Interviewer: The target is a GntR-type helix-turn-helix protein from Rhodobacterales: MVQRAKSLTTQVFEELLDDIVLGRRASGTMLSEKAVSQEFGTSKTPVREAFVQLQGLGLVDVLPQRGCLVFSPTVEQVRHLSEMRVILECAAMELAMERAGPATIKALRKHYDRMESRMEAGKHTEFGREDNAFHRVFFEHAGNPALIEAHGLFAPRLQALRTNLQSSDGYLLSKAQADHLAIIEGLENADMDAATTALKKHVSRMIDKYETEGVLLSSATG

The starting binder is a nanobody: QVQLQESGGGLVQAGGSLRLSCAASGSSSSFYLTDWDRQAPGKQRELVATIAVNRVPTYADSVKGRFTISRDNAKNTVYLQMNSLKPEDTAVYYCNAYEKNSLGRLEQYWGQGTQVTVSS

Modelled complex:
Amino acid sequence: MVQRAKSLTTQVFEELLDDIVLGRRASGTMLSEKAVSQEFGTSKTPVREAFVQLQGLGLVDVLPQRGCLVFSPTVEQVRHLSEMRVILECAAMELAMERAGPATIKALRKHYDRMESRMEAGKHTEFGREDNAFHRVFFEHAGNPALIEAHGLFAPRLQALRTNLQSSDGYLLSKAQADHLAIIEGLENADMDAATTALKKHVSRMIDKYETEGVLLSSATG
Amino acid sequence: QVQLQESGGGLVQAGGSLRLSCAASGSSSSFYLTDWDRQAPGKQRELVATIAVNRVPTYADSVKGRFTISRDNAKNTVYLQMNSLKPEDTAVYYCNAYEKNSLGRLEQYWGQGTQVTVSS
């Protein structure tokens, strides 16, 4: 099998993707090809190509002759993305329990325990990674690669919204953990309605925070 | 139909200040992005400042530190505070704004422009 080094476009794309979803580049910031190319020590061409790829994921808006605007969702867009998350995750949850119930619960409990440990140690970034892994369990056990692919179209934006929420004043990791536990217990009791109700409550915290504060949650600059 | 109305232009001496306003009517509650552009006689239109719906601003290098863009989402109005004005700032200033429709596409609207003249 022939392996190739990553192109400059791919390297720029992956670095910008991480920057955006981890909150190192704030929502609403306008990026220029010039500034980004100087930062990475490349020409403008791989940067321009990376911007197009990021636009395909909805993480930026490329505005001709103006620059590249980092994803800055309206409250309505947050609601629509959150609704899609619930639709896909509930479907994945149902399939995972049908096809691999015991393995699903075991994986959920593993990530739940890791999240408890990270929260108690004050390791918020590592909590966020385990949180993403917790919710990914349903897709990994659903036995449907098309569902994973569909979720992949939304996952980077959903991660960026979660990062912004988790870095906001007043966000409580303990409330997220109470929701995670309620999901697990619902599934353990074979009560899909309880599990999906708990998931909807969990997602609604993000919507409520954005509705109350508007799109200002992206104030990572300080 | 969305309409943008600029105001606040005029004649001012170098070193002076002006505050431009861009008020929107017939629109949804908030624009996704609002820009101020300017066009001097015989030159191409250039971007001056932008402000996203979350109030994050971006400025052209030529105006950074002198101009401040802000927005009042309740009034659906964007402001450009222009301080330490120079004769080189003489131009027609245009407001433009983007709405993001339900399909995620950006629709752009332009104002008619307001003249700013800075005398030496």

Where do they meet?

Designer: Around the target's strand residues Asp61, Leu63, Arg66 and Leu69, and loops bearing Gly28, Ser72 and Val215. Nanobody numbering is sequential. All structures and changes in binding are computed predictions, unconfirmed by measurement.

Interviewer: Take Leu33Ile/Val53Ile/Asn96Asp. The binder's Leu33 rests on the target's Met30 and Leu69, Val53 meets Val215, and Asn96 grazes Arg66. Is this candidate predicted to bind less well?

Designer: Yes, less well. No reliable pose emerges, so contacts cannot say why. The starting design remains the parent.

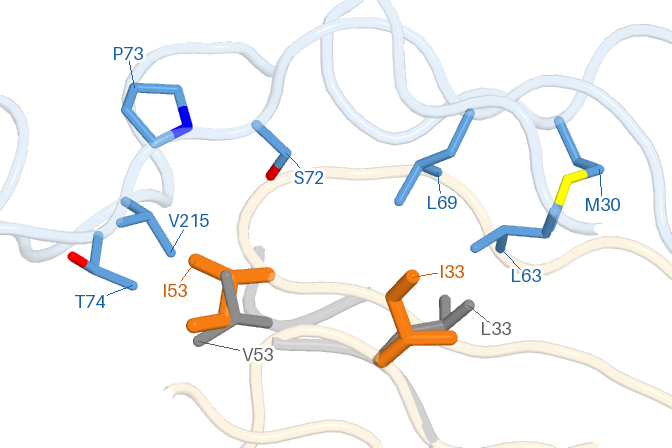
Leu33Ile and Val53Ile, overlaid on the parent's pose near Met30, Leu69 and Val215, with old side chains gray, new ones orange and target residues blue. These views use one predicted model apiece and draw its polar contacts as dashes; the description keeps to bonds found in a majority of the models.

Interviewer: Ala52Leu/Arg55Gly/Thr58Asn changes CDR2 residues touching the target's Gly28, Leu216 and Met30, respectively. Stronger or weaker?

Designer: Weaker, by prediction. Its placement is uncertain, leaving the cause open.

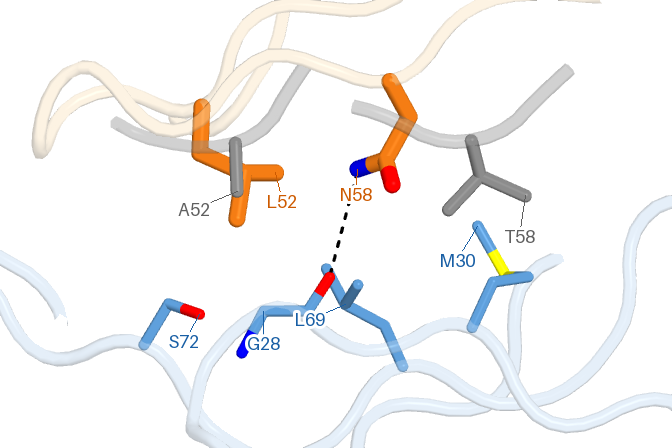
Ala52Leu and Thr58Asn near the target's Gly28 and Met30.

Interviewer: In Tyr32Asp/Leu33Ile/Arg55Leu, the outgoing CDR1 tyrosine hydrogen-bonds to the target's Asp61, while Leu33 and Arg55 meet Leu69 and Leu216. Bad news for binding?

Designer: Yes, the prediction worsens, with no dependable pose. A carboxylate beside the target's Asp61 may be repelled.

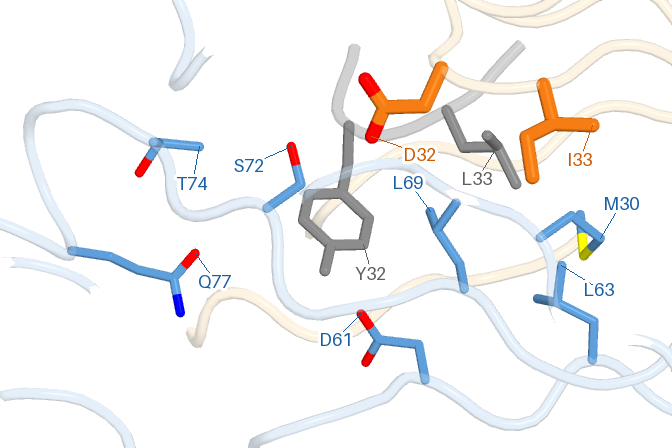
Leu33Ile and Tyr32Asp near the target's Met30, Asp61 and Leu69.

Interviewer: Tyr32Leu/Leu106Ile/Glu107Ser replaces that tyrosine and two CDR3 residues: Leu106 brushes the target's Leu63, and Glu107 has no lasting partner. Does predicted binding fall?

Designer: No, it improves, making this the parent. Leu32 and Ile106 lie against the target's Asp61, and Ile106 also against Leu63. Target Arg66 gains a hydrogen bond from binder Thr50 but loses its salt bridge to binder Asp37. A closer fit over the strand may outweigh the lost tyrosine bond.

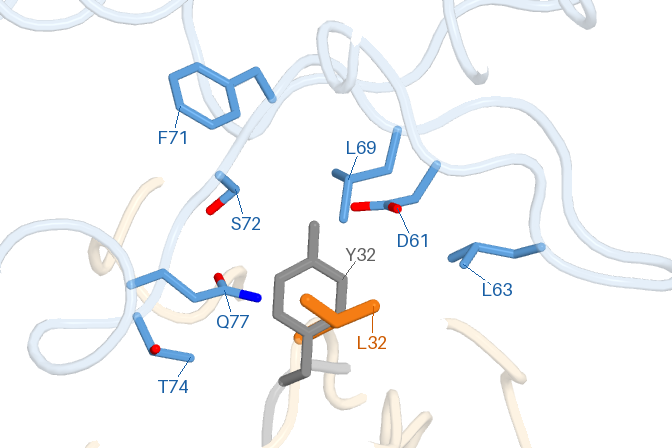
Tyr32Leu near the target's Asp61, Leu63 and Leu69.

Interviewer: Leu32Glu/Val53Leu/Ile106Leu alters both those strand contacts, plus Val53, now against the target's Ser72 and Thr74. Would you expect a stronger or weaker binder?

Designer: Much weaker, and without a credible pose. Again an acid near the target's Asp61 is suspect, though not isolated.

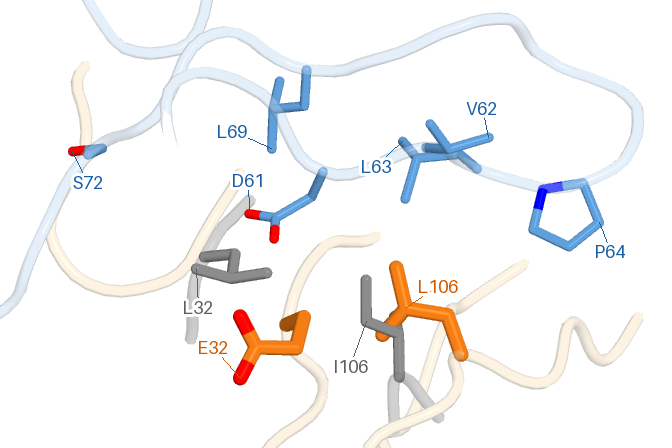
Ile106Leu and Leu32Glu near the target's Asp61 and Leu63.

Interviewer: What about Leu32His/Ala52Leu/Arg55Val? Leu32 touches the target's Asp61, Ala52 touches Gly28, and Arg55 is now free. Is that bad news?

Designer: Neither good nor bad in the prediction, so the parent stays. His32 hydrogen-bonds to the target's Asp61, Leu52 reaches Leu69, and Val55 meets Ser218. The pose moves and binder Asn54 loses bonds to the target's Ser27 and Ser72, perhaps cancelling the gains.

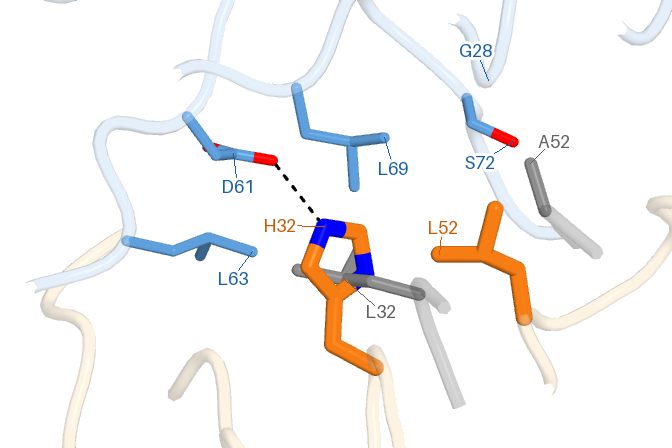
Leu32His and Ala52Leu near the target's Asp61, Leu69 and Gly28.

Interviewer: Ala52Glu/Asn54Ser/Ile106Arg replaces Ala52 at the target's Gly28, Asn54 with those serine bonds, and Ile106 over Asp61 and Leu63. Is binding expected to suffer?

Designer: Yes, badly, and no pose is trustworthy. Serine may be too short for asparagine's bonds, and the new charges may suit close packing poorly.

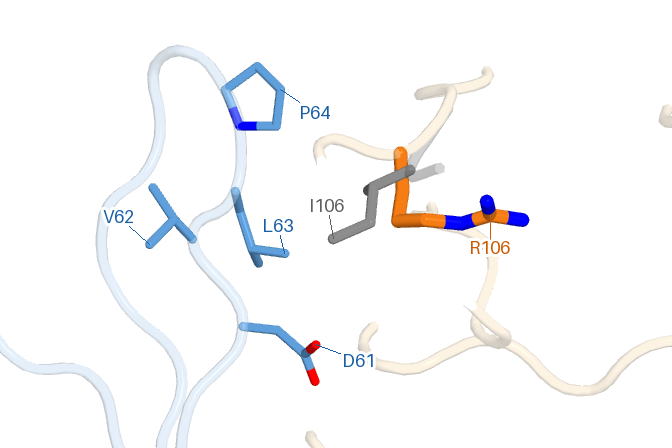
Ile106Arg, overlaid on the parent's pose near the target's Asp61 and Leu63.

Interviewer: Leu33Ile/Asp35Asn/Thr50Pro surrounds the target's Arg66, which Leu33 leans on, Asp35 salt-bridges and Thr50 hydrogen-bonds. Stronger or weaker?

Designer: Predicted weaker. Ile33 and Asn35 hardly reach the target, and Pro50 lets go. In the shifted pose, binder Asp37 and Asn96 engage the arginine, apparently without making up for the lost charge pair and packing.

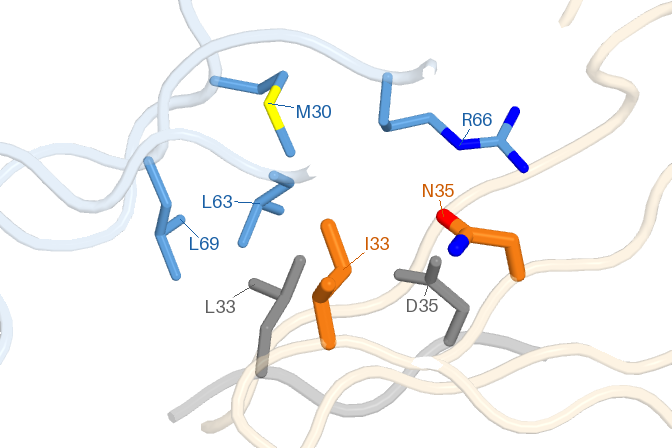
Leu33Ile and Asp35Asn near the target's Leu63 and Arg66.

Interviewer: With Ser30Leu/Phe31Leu/Arg55Glu, only Ser30 starts with any steady contact, skimming the target's Thr74. Is this bad news?

Designer: No, good news for predicted binding, and it becomes the parent. Leu30 settles against the target's Ser72, Thr74 and Val215, while Leu31 and Glu55 stay free. The pose adjusts, bringing binder Val53 to Leu216 and Asn54 to Gly28's backbone. Leucine's added nonpolar surface plausibly helps, though it is not tested alone.

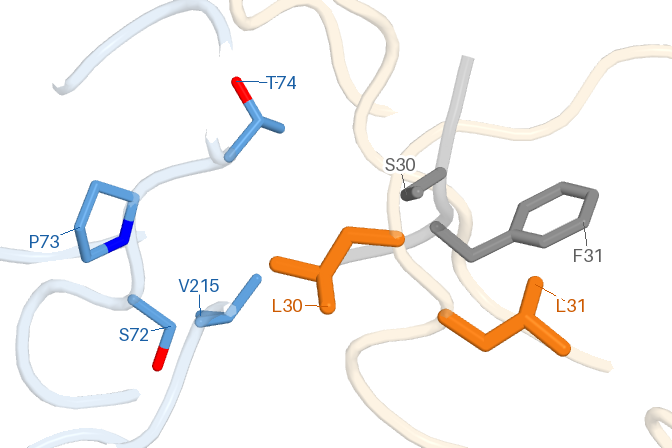
Ser30Leu and Phe31Leu near the target's Ser72, Thr74 and Val215.

Interviewer: Now Leu32Tyr/Asn101Asp/Arg105Thr. Leu32 covers the target's Asp61, Leu63 and Leu69, Asn101 grazes Thr74, and Arg105 has no partner. Does it bind less well?

Designer: Yes, in the model. Tyr32 regains its bond to the target's Asp61, but the binder shifts and its Leu30 leaves Ser72 and Val215. The bulkier ring may be responsible, since Asp101 and Thr105 make no steady contact.

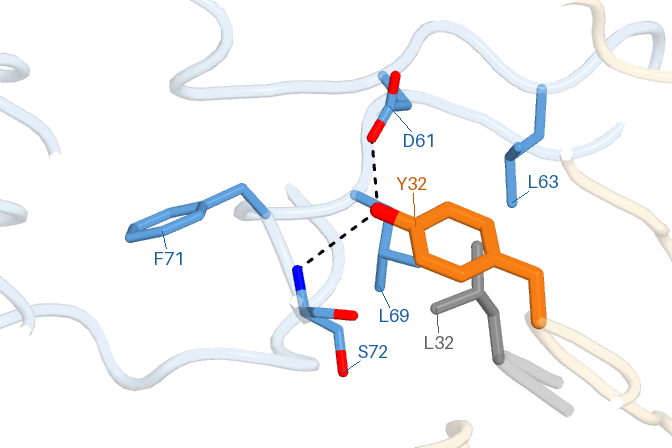
Leu32Tyr near the target's Asp61, Leu63 and Leu69.

Interviewer: Leu32Pro/Leu33Thr/Asn54Ser removes both leucines over the target's Leu63 and the asparagine bonded to Gly28. Stronger or weaker?

Designer: Far weaker, by prediction, with no convincing pose. Proline may distort CDR1, and the smaller side chains probably cover less.

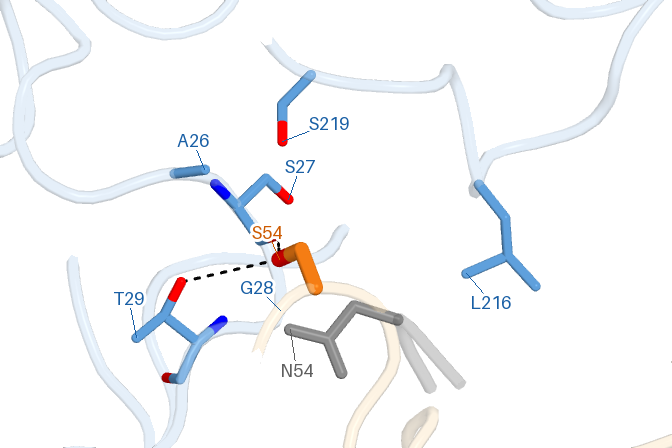
Asn54Ser near the target's Ser27 and Gly28.

Interviewer: Asp35Ser/Thr50Pro/Tyr98Met changes three partners of the target's Arg66. Tyr98 also touches Leu63 and bonds to Pro64's backbone. Bad news?

Designer: Yes, predicted binding drops. Ser35 offers the arginine a hydrogen bond without charge, Pro50 offers nothing, and Met98 packs but loses the backbone bond. Binder Asp37 picks up a salt bridge, seemingly too little compensation.

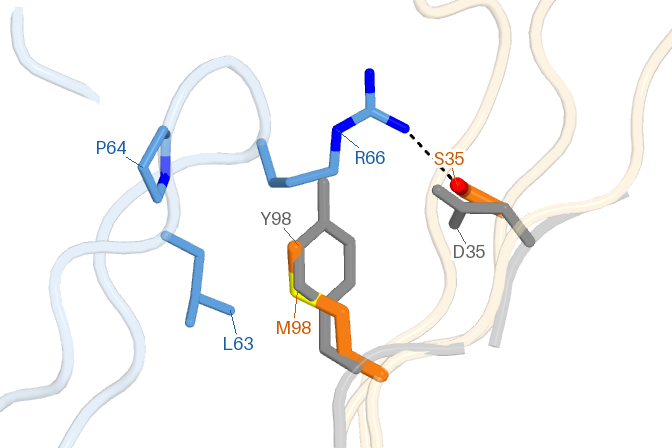
Tyr98Met and Asp35Ser near the target's Leu63, Pro64 and Arg66.

Interviewer: Asn54Ala/Tyr98Ile/Lys100His removes the bonds to the target's Gly28 and Pro64, plus a lysine that salt-bridges Asp61 and bonds to Ser72 and Gln77. Does modelled binding decline?

Designer: Yes, sharply, leaving no reliable pose. Alanine and isoleucine side chains cannot hydrogen-bond, and the shorter, mostly neutral histidine probably cannot replace lysine.

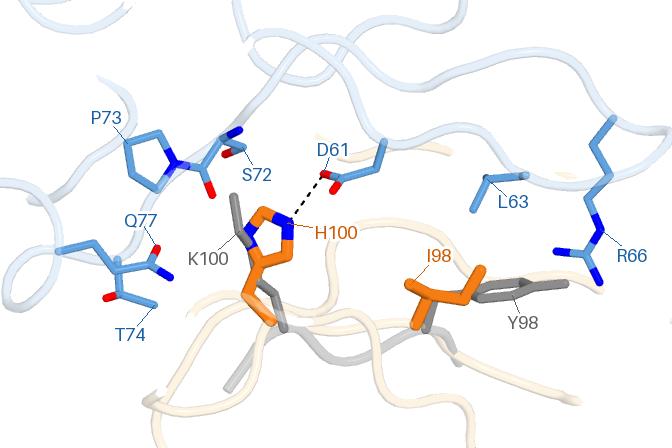
Lys100His and Tyr98Ile near the target's Asp61, Arg66 and Gln77.

Interviewer: Consider Leu30Tyr/Asn54Trp/Ile106Thr, at the binder's contacts with target Val215, Gly28 and Asp61, respectively. Stronger or weaker?

Designer: Much weaker, as computed. Tyr30 bonds to the target's Gln77, Trp54 spreads across Ser72 to Val75 and Ser218, and Thr106 keeps only Leu63. Binder Lys100 loses its Ser72 bond, so the large rings may gain contact by displacing a better pose.

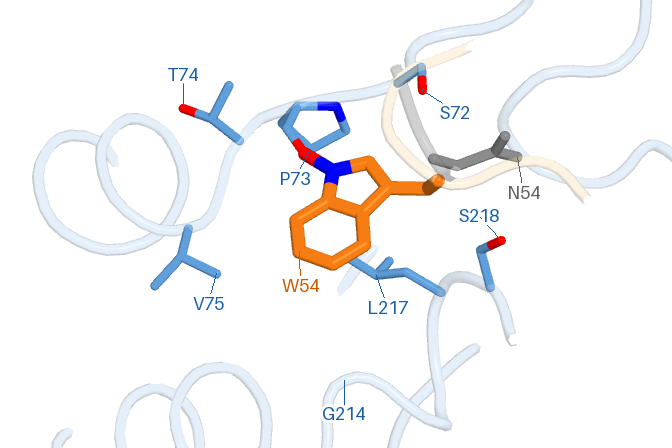
Asn54Trp near the target's Pro73, Thr74 and Ser218, with the parent overlaid on the new pose.

Interviewer: In Ser28Ile/Val56Ile/Asn101Asp, binder Ser28 and Val56 have no stable contacts, and Asn101 just brushes the target's Thr74. Is that bad news?

Designer: No, the prediction improves, and this becomes the parent. Both isoleucines stay free and Asp101 still only brushes Thr74, so contacts do not explain the gain.

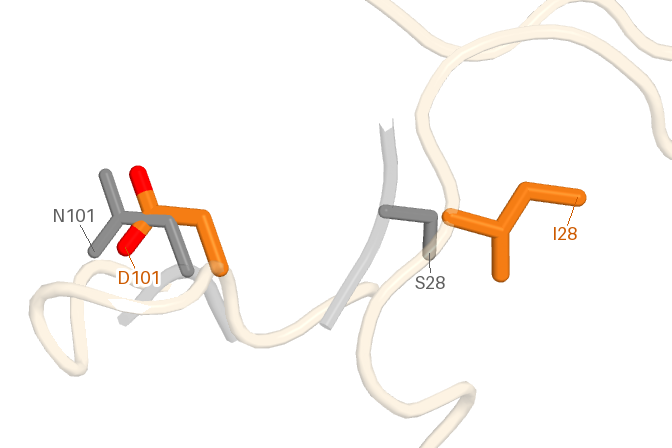
Asn101Asp and Ser28Ile, with no target residue near enough to draw.

Interviewer: For Ala52Ile/Thr58Asn/Gln108Gly, Ala52 grazes the target's Gly28 and the others have no steady partner. Does it bind less well?

Designer: Yes, according to the prediction. Ile52 presses on the target's Gly28 and Leu69, but the pose shifts and binder Leu30 loses its patch. Bulk here may be awkward, although an earlier candidate with Leu52 holds level.

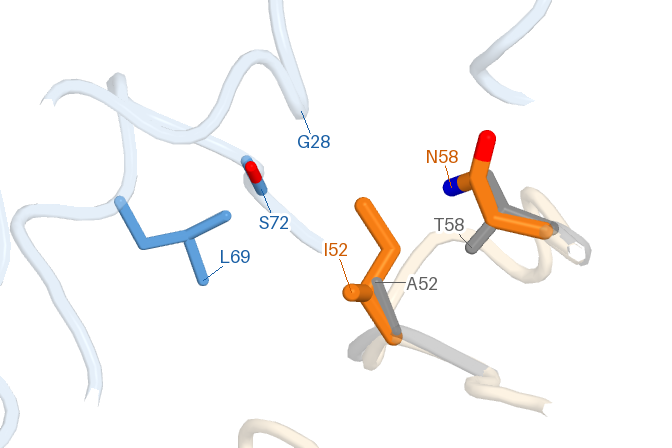
Ala52Ile and Thr58Asn near the target's Gly28 and Leu69, with the parent overlaid on the new pose.

Interviewer: Which design comes out best?

Designer: The one combining Tyr32Leu/Leu106Ile/Glu107Ser, Ser30Leu/Phe31Leu/Arg55Glu and Ser28Ile/Val56Ile/Asn101Asp. It is predicted to bind far better than the start, with moderate confidence in its interface: QVQLQESGGGLVQAGGSLRLSCAASGSISLLLLTDWDRQAPGKQRELVATIAVNEIPTYADSVKGRFTISRDNAKNTVYLQMNSLKPEDTAVYYCNAYEKDSLGRISQYWGQGTQVTVSS

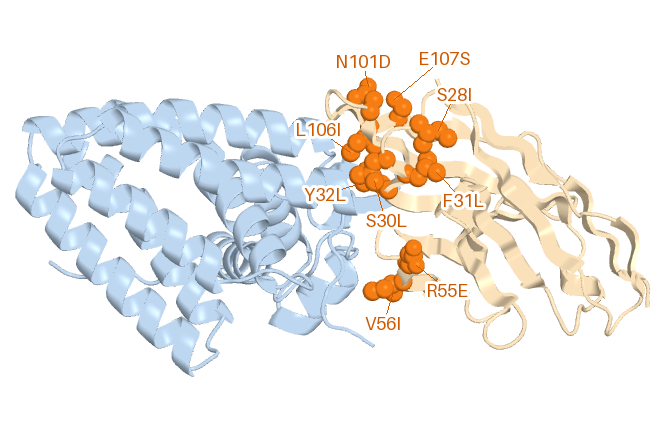
The final complex, target pale blue and binder pale orange, with changed side chains as orange spheres.

Interviewer: What does this target want from a binder?

Designer: The predictions favor aliphatic side chains at binder positions 32, 33 and 106 over the target's Asp61 and Leu63, and Leu30 against Thr74 and Val215. They favor complementary polar partners too: binder Asp35 and Thr50 for the target's Arg66, Lys100 for Asp61, and Tyr98 and Asn54 for the backbones of Pro64 and Gly28.

Substitutions come in groups, so individual blame is tentative. Still, the predictions argue against acids at binder position 32, isoleucine or threonine at 33, replacing Asn54, removing Asp35's charge, and bulk that pulls Leu30 from its patch.